The target is an EthD domain-containing protein from Monosporascus.

Target sequence: MPATLVLAYPRGSNLDLTYYIDKHLPIALPALTRAGLVSWRVSKAAPGRDGQPASHEVFVFFEFEGVEQIARIAAPENAKANKDASEDLPNYSRLPPISWVVEETASAKLWTDVADCPRTGKEGRGRG

Starting nanobody sequence: EVQLVESGGGLVQAGGSLRLSCVASGITSNSLIMAWYRQPPGNERDWVATIIGTRTFYADSVKGRFTVSRDNAKNTLYLQMNSLEPEDTATYYCWDFFQGIWGQGTLVTVSS

In silico complex, binder last:
């Protein structure tokens, strides 16, 4: 069952996205990749209702084939990389993230191009 | 500064039981993923068990004999070791993923 490690950096973190992507991820990704990382996403939160700041600024999603792969992040060969990633936190965020592990229970892919729509033909044809 | 301190190791006869503790000082809220490892004499560290929230995962060699748990109020991770075998002799370490740190280790010796 696909599983995602979700990190959320709270408001006030002032997270440096350029540093996170260009410097921090290269430190963190090798351990995650050895454990079986499938994909990652970094997302900025949009402003909330009436333009109010969101409770969390940045969300990071690390997708794995299952929770067992997330458990393998702890493998001994990853010890130094995990330590280096943890120690890098002050270089990109004022606050630590909160985290969850979530398991996918249902999903759907609805429409990706015109050919997938119920109407026939390759170009300009689609439902909707 | 965050530190992990293991305790509860000692000498025990085969078939016996021990409970190891790992106390975290300084930080508590971001310890979602923690693990136990062991280093047999003259060998490299081996993975024993991982806890993610309340979910637990075990190496095949200890499955059914060892149980990891934690008490968040005490910031303590436990390893209950039952039906101990001489091959379980090792220094046992706890590890915290987000802190990237190891404890000092606690020695477990299982005699025949």
């Amino acid at each position: 069952m696909p599983a995602t490690l979700v990190l959320a950096y709270p408001r006030g973190s002032n997270l440096d996205l350029t540093y996170y992507i260009d410097k921090h991820l290269p430190i963190a990704l090798p351990a995650l990749t050895r454990a079986g990382l499938v994909s990652w996403r970094v997302s900025k939160a949009a402003p909330g209702r009436d333009g109010q700041p969101a409770s969390h600024e940045v969300f990071v999603f690390f997708e794995f084939e299952g929770v067992e792969q997330i458990a393998r992040i702890a493998a001994p060969e990853n010890a130094k990389a995990n330590k280096d990633a943890s120690e890098d936190l002050p270089n990109y965020s004022r606050l630590p993230p909160i985290s969850w592990v979530v398991e996918e229970t249902a999903s759907a892919k609805l429409w990706t191009d015109v050919a997938d729509c119920p109407r026939t033909g390759k170009e300009g044809r689609g439902r909707g | 500064e965050v530190q992990l301190v293991e305790s509860g190791g000692g000498l025990v006869q085969a078939g016996g039981s021990l409970r190891l503790s790992c106390v975290a000082s300084g930080i508590t809220s971001n310890s979602l993923i923690m693990a136990w490892y062991r280093q047999p004499p003259g060998n490299e560290r081996d993975w024993v068990a991982t806890i993610i929230g309340t979910r637990t995962f075990y190496a095949d060699s200890v499955k059914g004999r060892f149980t990891v748990s934690r008490d968040n109020a005490k910031n303590t991770l436990y390893l209950q070791m039952n039906s101990l075998e001489p091959e379980d002799t090792a220094t046992y370490y706890c590890w915290d993923f987000f802190q990237g740190i190891w404890g000092q280790g606690t020695l477990v010796t299982v005699s025949s």

Every structure and binding outcome described here is a computational prediction rather than a measurement.

## Design 1: R55Y+F97W+G100N

Consider R55Y+F97W+G100N in the binder. Relative to the starting sequence, predicted affinity is raised. In CDR2, Y55 trades arginine's salt bridge with target E103 for packing and a hydrogen bond, and still lies against target V67. In CDR3, W97 keeps the contacts with target L5 and I73 and adds a hydrogen bond to N82, which phenylalanine's ring cannot donate. Binder N100 rests on target K83, which glycine only grazes.

These gains plausibly outweigh the contacts that binder Y37 and I52 lose with target A75 and V101, though no single mutation can take the credit. All three carry forward into the baseline, the best design so far.

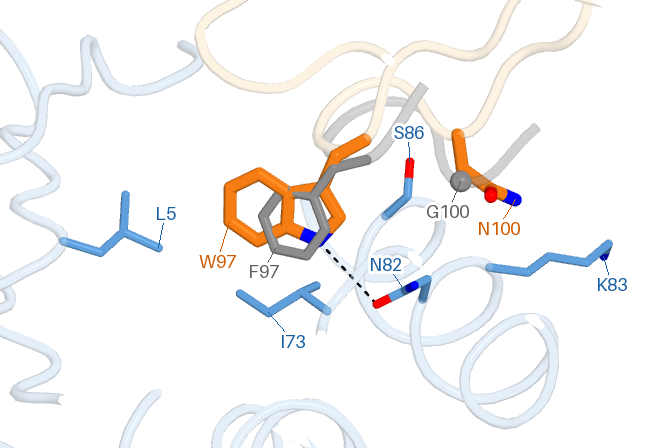
F97W and G100N beside target L5, I73, N82 and K83, with old side chains in gray, new ones in orange and target residues in blue. The close-ups each come from a single predicted structure, whose polar contacts are dashed; the text counts only contacts that most of the models share.

## Design 2: T50I+F57M+F98W

T50I+F57M+F98W probably impairs binding severely, according to the prediction. In the baseline's CDR2, T50 touches target A71 and F57 covers target V67, E68 and A71. In CDR3, F98 meets target L89 and P97 and makes a backbone hydrogen bond to S86. The variant cannot be placed reliably on the target, so the loss cannot be traced to one contact or mutation. The baseline stands.

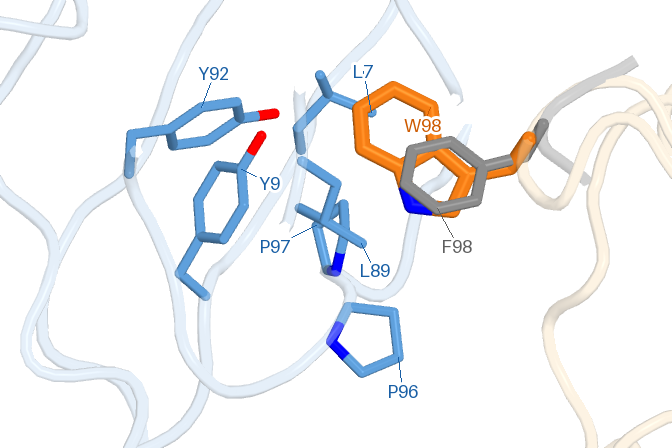
F98W with target L7, Y9, L89, Y92, P96 and P97.

## Design 3: L32F

The mutation here is L32F, in CDR1, and predicted binding worsens. Leucine sits against S99 and W100 on a target strand, while phenylalanine shifts to W100 and V101. Binder I52 also gains target V101, but binder F98 loses its backbone hydrogen bond to target S86. The larger ring may nudge the binder out of its fit. L32 stays.

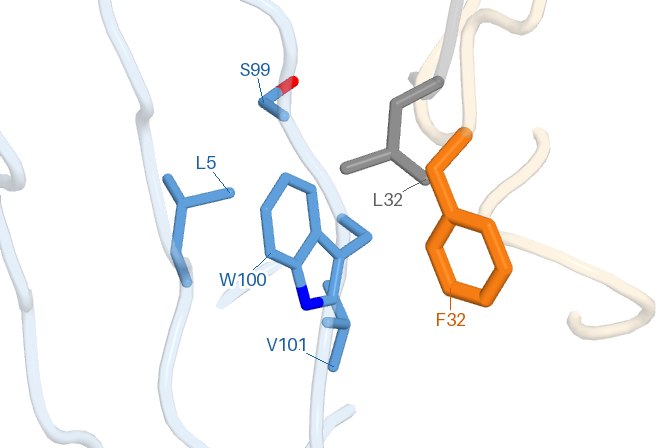
L32F beside target L5, S99, W100 and V101.

## Design 4: I33T

Under I33T, computed affinity moves sharply downward. This CDR1 isoleucine only brushes target I70, and the variant has no dependable pose, so contacts do not explain the size of the drop. Perhaps the smaller, polar threonine supports the binder's own loops less well. I33 is kept.

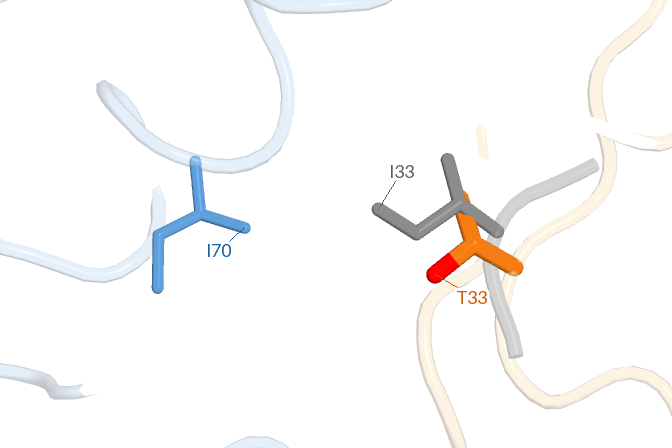
I33T near target I70.

## Design 5: W95Q

Think of W95Q as a large downgrade to predicted binding. The CDR3 tryptophan lies against A74 and N82, both in helical parts of the target. With glutamine, no trustworthy complex emerges. A flexible polar chain is probably a poor substitute for that broad ring surface, and the mutation is dropped.

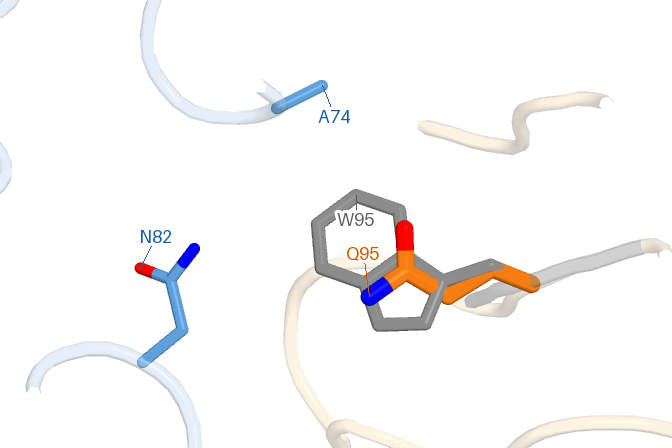
W95Q, laid onto the baseline's pose, with target A74 and N82.

## Design 6: F57A

With F57A, the binder's modelled hold on the target loosens greatly. The CDR2 ring spans V67, E68 and A71 on a target helix, whereas the alanine variant finds no reliable placement. A lone methyl group presumably cannot cover this patch. F57 remains.

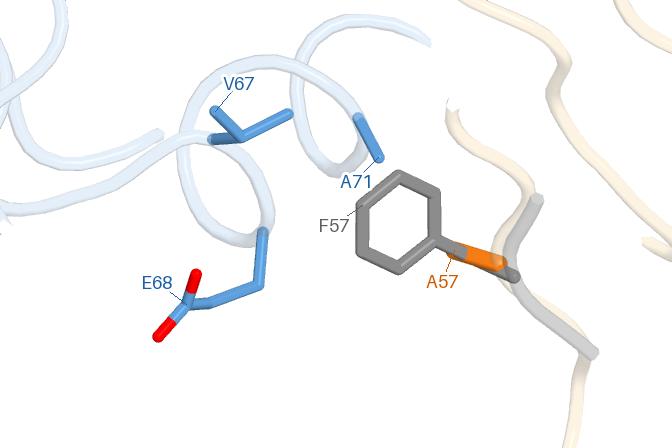
F57A facing target V67, E68 and A71.

## Design 7: F57R

Consider F57R. Against the baseline, predicted affinity is much lower. Arginine could in principle pair with target E68, but there is no credible pose to support that pairing. Long as it is, the charged chain seems unable to replace the ring's nonpolar contact with target V67 and A71. The baseline is unchanged.

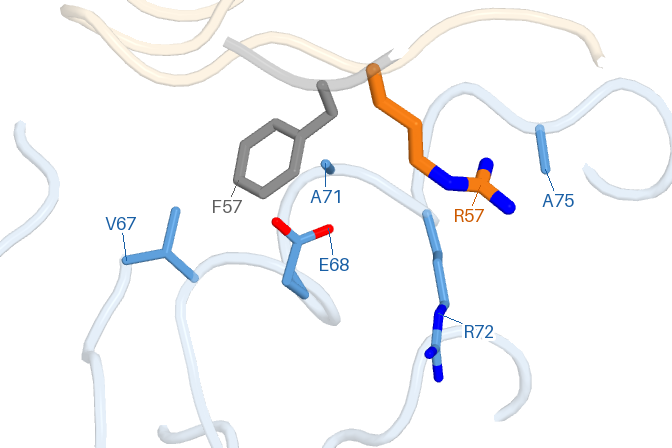
F57R with target V67, E68, A71, R72 and A75.

## Design 8: I33V

I33V is expected to impair binding badly. Valine keeps isoleucine's nonpolar, branched character with one carbon fewer, yet the binder's placement becomes uncertain. The faint baseline contact with target I70 does not account for this. Since threonine fares similarly, lost volume is a likelier common cause than polarity. I33 again stays.

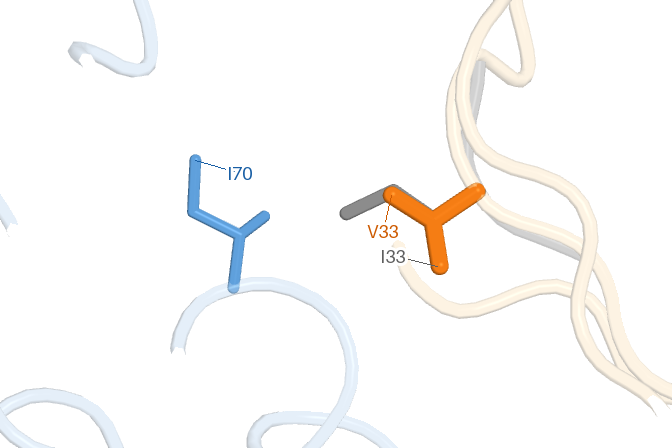
I33V next to target I70.

## Design 9: N100Q

This time the mutation is N100Q, in CDR3, and modelled binding worsens. The amide, now one carbon farther out, leaves target K83 for S86, and binder W95 loses its contact with target N82. The extra reach appears to unsettle the fit along this helix, so N100 is retained.

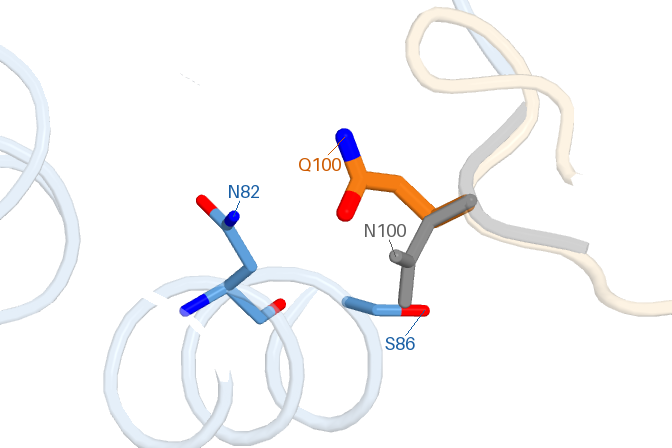
N100Q, with the baseline binder laid onto the new pose, near target N82 and S86.

## Design 10: W95S

Under W95S, predicted affinity moves downward. Serine gives up tryptophan's packing against target A74 and N82 and makes no lasting contact of its own. Binder N100 picks up target N82 and a hydrogen bond to the A79 backbone, binder I52 reaches target V101, and binder F98 loses target L89.

This rearrangement may soften the loss compared with glutamine, but both replacements suggest that the large ring matters. W95 is kept.

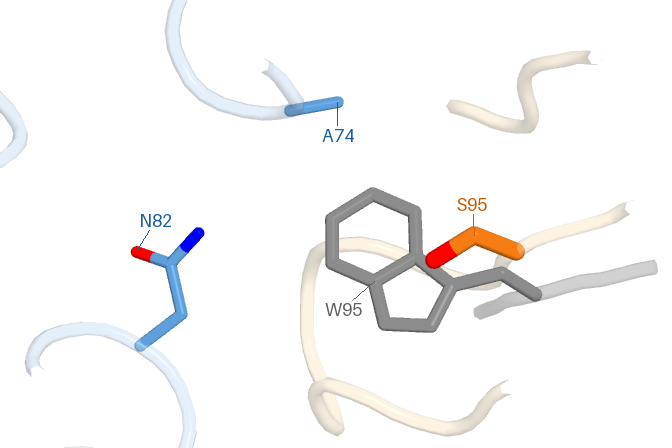
W95S opposite target A74 and N82.

## Design 11: I52V

Think of I52V as an upgrade to computed binding. This CDR2 residue keeps its contacts with target I70 and A71 and, despite being smaller, adds V67. A more compact nonpolar side chain may let the loop settle closer to the helix. V52 joins the baseline.

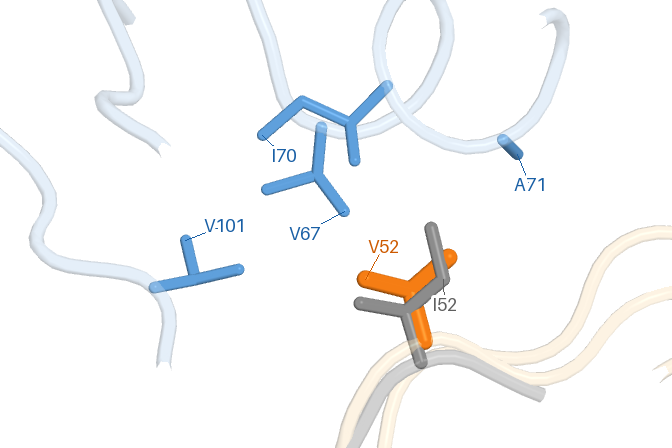
I52V among target V67, I70, A71 and V101.

## Design 12: S29D+I33L+F98W

With S29D+I33L+F98W, the binder's predicted grip loosens. In CDR1, D29 loses serine's glancing contact with target P96 and P97, while L33 presses on target I70 and I73, which isoleucine only skims. In CDR3, W98 keeps target P97 and gains L7 and S99, but loses L89 and the backbone hydrogen bond to S86.

Added packing is evidently not enough, though the three effects cannot be separated. None of the mutations is carried forward.

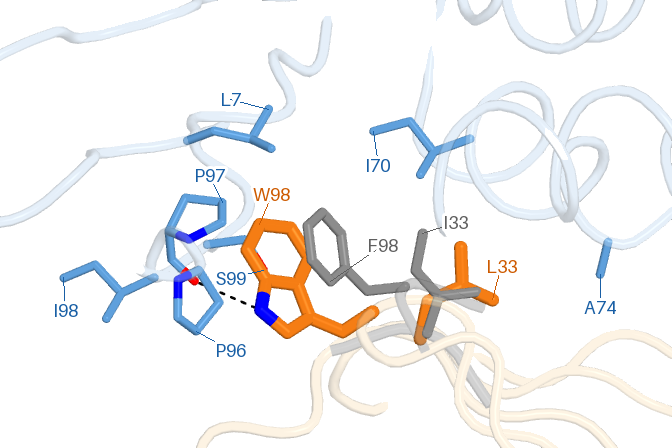
F98W and I33L with target L7, I70, A74, P97 and S99.

## Design 13: Y55Q+F57L+F98M

Consider Y55Q+F57L+F98M. Relative to the baseline, expected affinity is greatly lowered. The binder gives up three aromatic rings at once: Y55 on target V67 and E103, F57 on target V67, E68 and A71, and F98 on target L89 and P97. No convincing pose remains. Earlier results make the loss of F57 a suspect, but this design does not isolate it. The baseline stands.

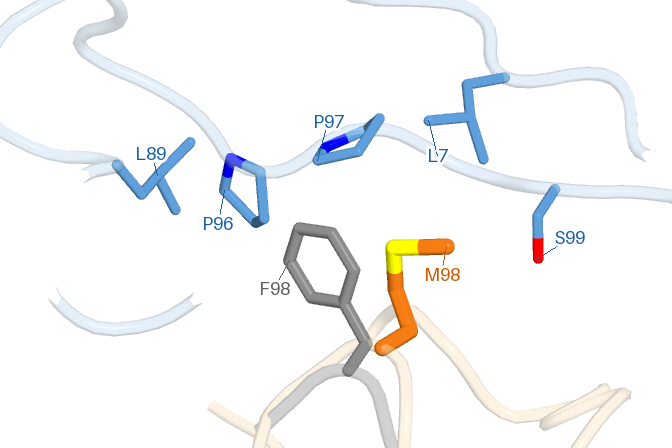
F98M near target L7, L89, P96, P97 and S99.

## Design 14: F98L

F98L probably improves binding, as modelled. Leucine keeps target P97 but gives up L89 and the backbone hydrogen bond to S86. Its CDR3 neighbor W97 gains packing against target L7 and loses the hydrogen bond to N82.

The contacts alone do not clearly explain a gain. One reading is that a smaller nonpolar residue lets W97 seat better against the target's strand leucines. L98 enters the baseline.

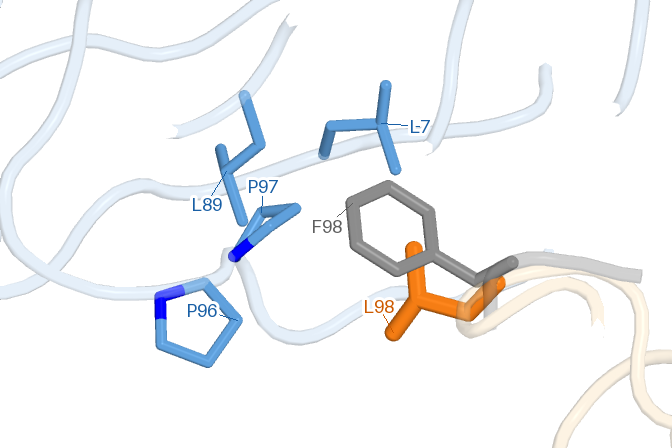
F98L beside target L7, L89, P96 and P97.

## Design 15: F57E

Here the mutation is F57E, and predicted binding worsens. Glutamate loses target V67 and hardly reaches E68 and A71. Binder Y55 moves onto those two residues, abandoning target E103, while binder W97 trades target L7 for its former hydrogen bond to N82.

Repulsion from target E68 may contribute, but alanine and arginine also lose here, so the missing ring is the simpler explanation. F57 stays.

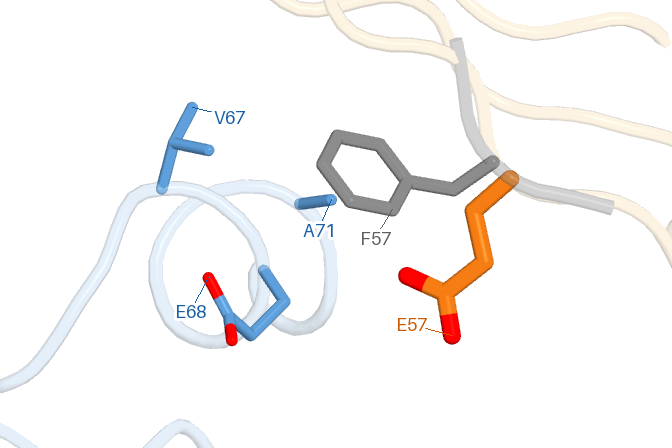
F57E against target V67, E68 and A71.

## Design 16: L98R

Under L98R, modelled affinity falls steeply. Arginine still touches target P97, and the binder's framework residue Y37 gains target P76. However, binder W97 loses target L7, and binder Q99 loses its backbone hydrogen bond to target S86. A long, charged chain beside this largely nonpolar patch probably disturbs CDR3. L98 is retained.

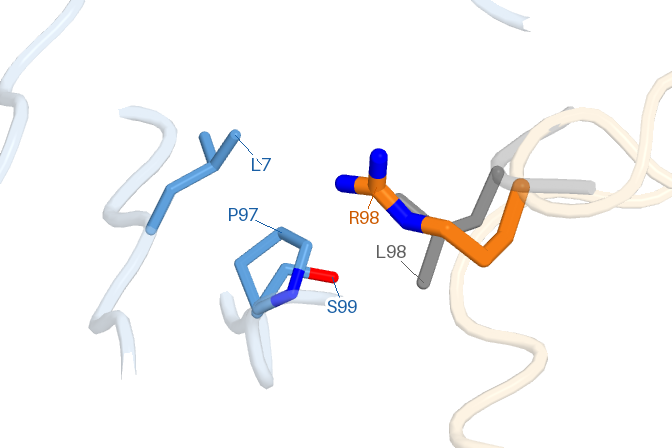
L98R with target L7, P97 and S99.

## Design 17: L32P

Think of L32P as an upgrade to predicted binding. Proline keeps target S99 and W100 and exchanges V101, which leucine touches in this baseline, for L5. Binder L98 shifts from target P97 to S99. The compact ring may stiffen CDR1 and fit the strands more closely than leucine or the bulkier phenylalanine. P32 is carried forward.

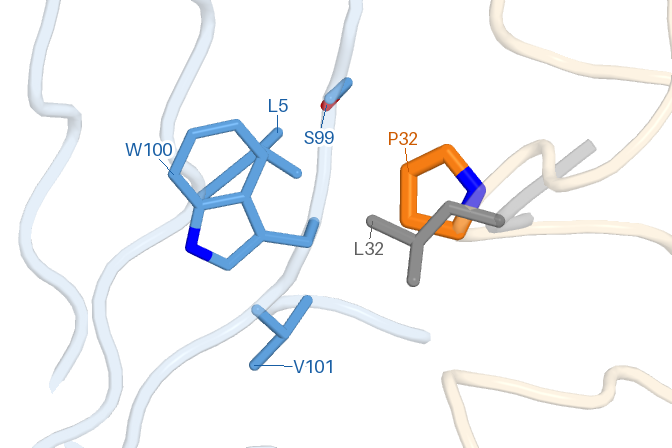
L32P beside target L5, S99, W100 and V101.

## What the predictions favor

The best design overall carries L32P+I52V+R55Y+F97W+F98L+G100N. It is predicted to bind far better than the start, and its interface is modelled with confidence.

Final sequence: EVQLVESGGGLVQAGGSLRLSCVASGITSNSPIMAWYRQPPGNERDWVATIVGTYTFYADSVKGRFTVSRDNAKNTLYLQMNSLEPEDTATYYCWDWLQNIWGQGTLVTVSS

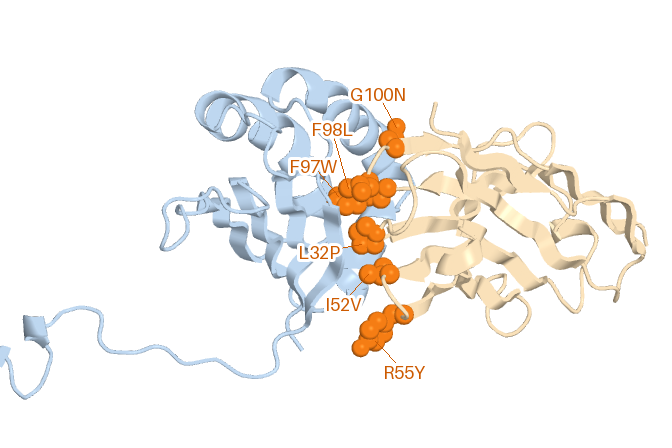
The whole final complex, with the target in pale blue, the binder in pale orange and the side chains that differ from the start as orange spheres.

The predictions favor a mostly nonpolar binder surface that mixes aromatic rings with compact neighbors. On the target helix from V67 to A71, that means binder F57 beside the smaller V52 and T50, with Y55 reaching across to hydrogen bond with target E103. In CDR3, W95 covers target A74 and N82, W97 meets target L5, L7 and I73, and N100 rests on target K83. Y55, W97 and N100 arrive together, so their separate shares of that gain are unknown.

Against the target strands, compact nonpolar P32 and L98 are preferred, along with I33, which in the final model contacts target L5 and I70. Binder framework residues Y37 and W47, both untested, hold the target's A74 backbone and P76 respectively.

In the binder, the predictions argue against removing the rings at 57 and 95, shrinking I33, enlarging 32 to phenylalanine, lengthening N100 to glutamine or placing arginine at 98.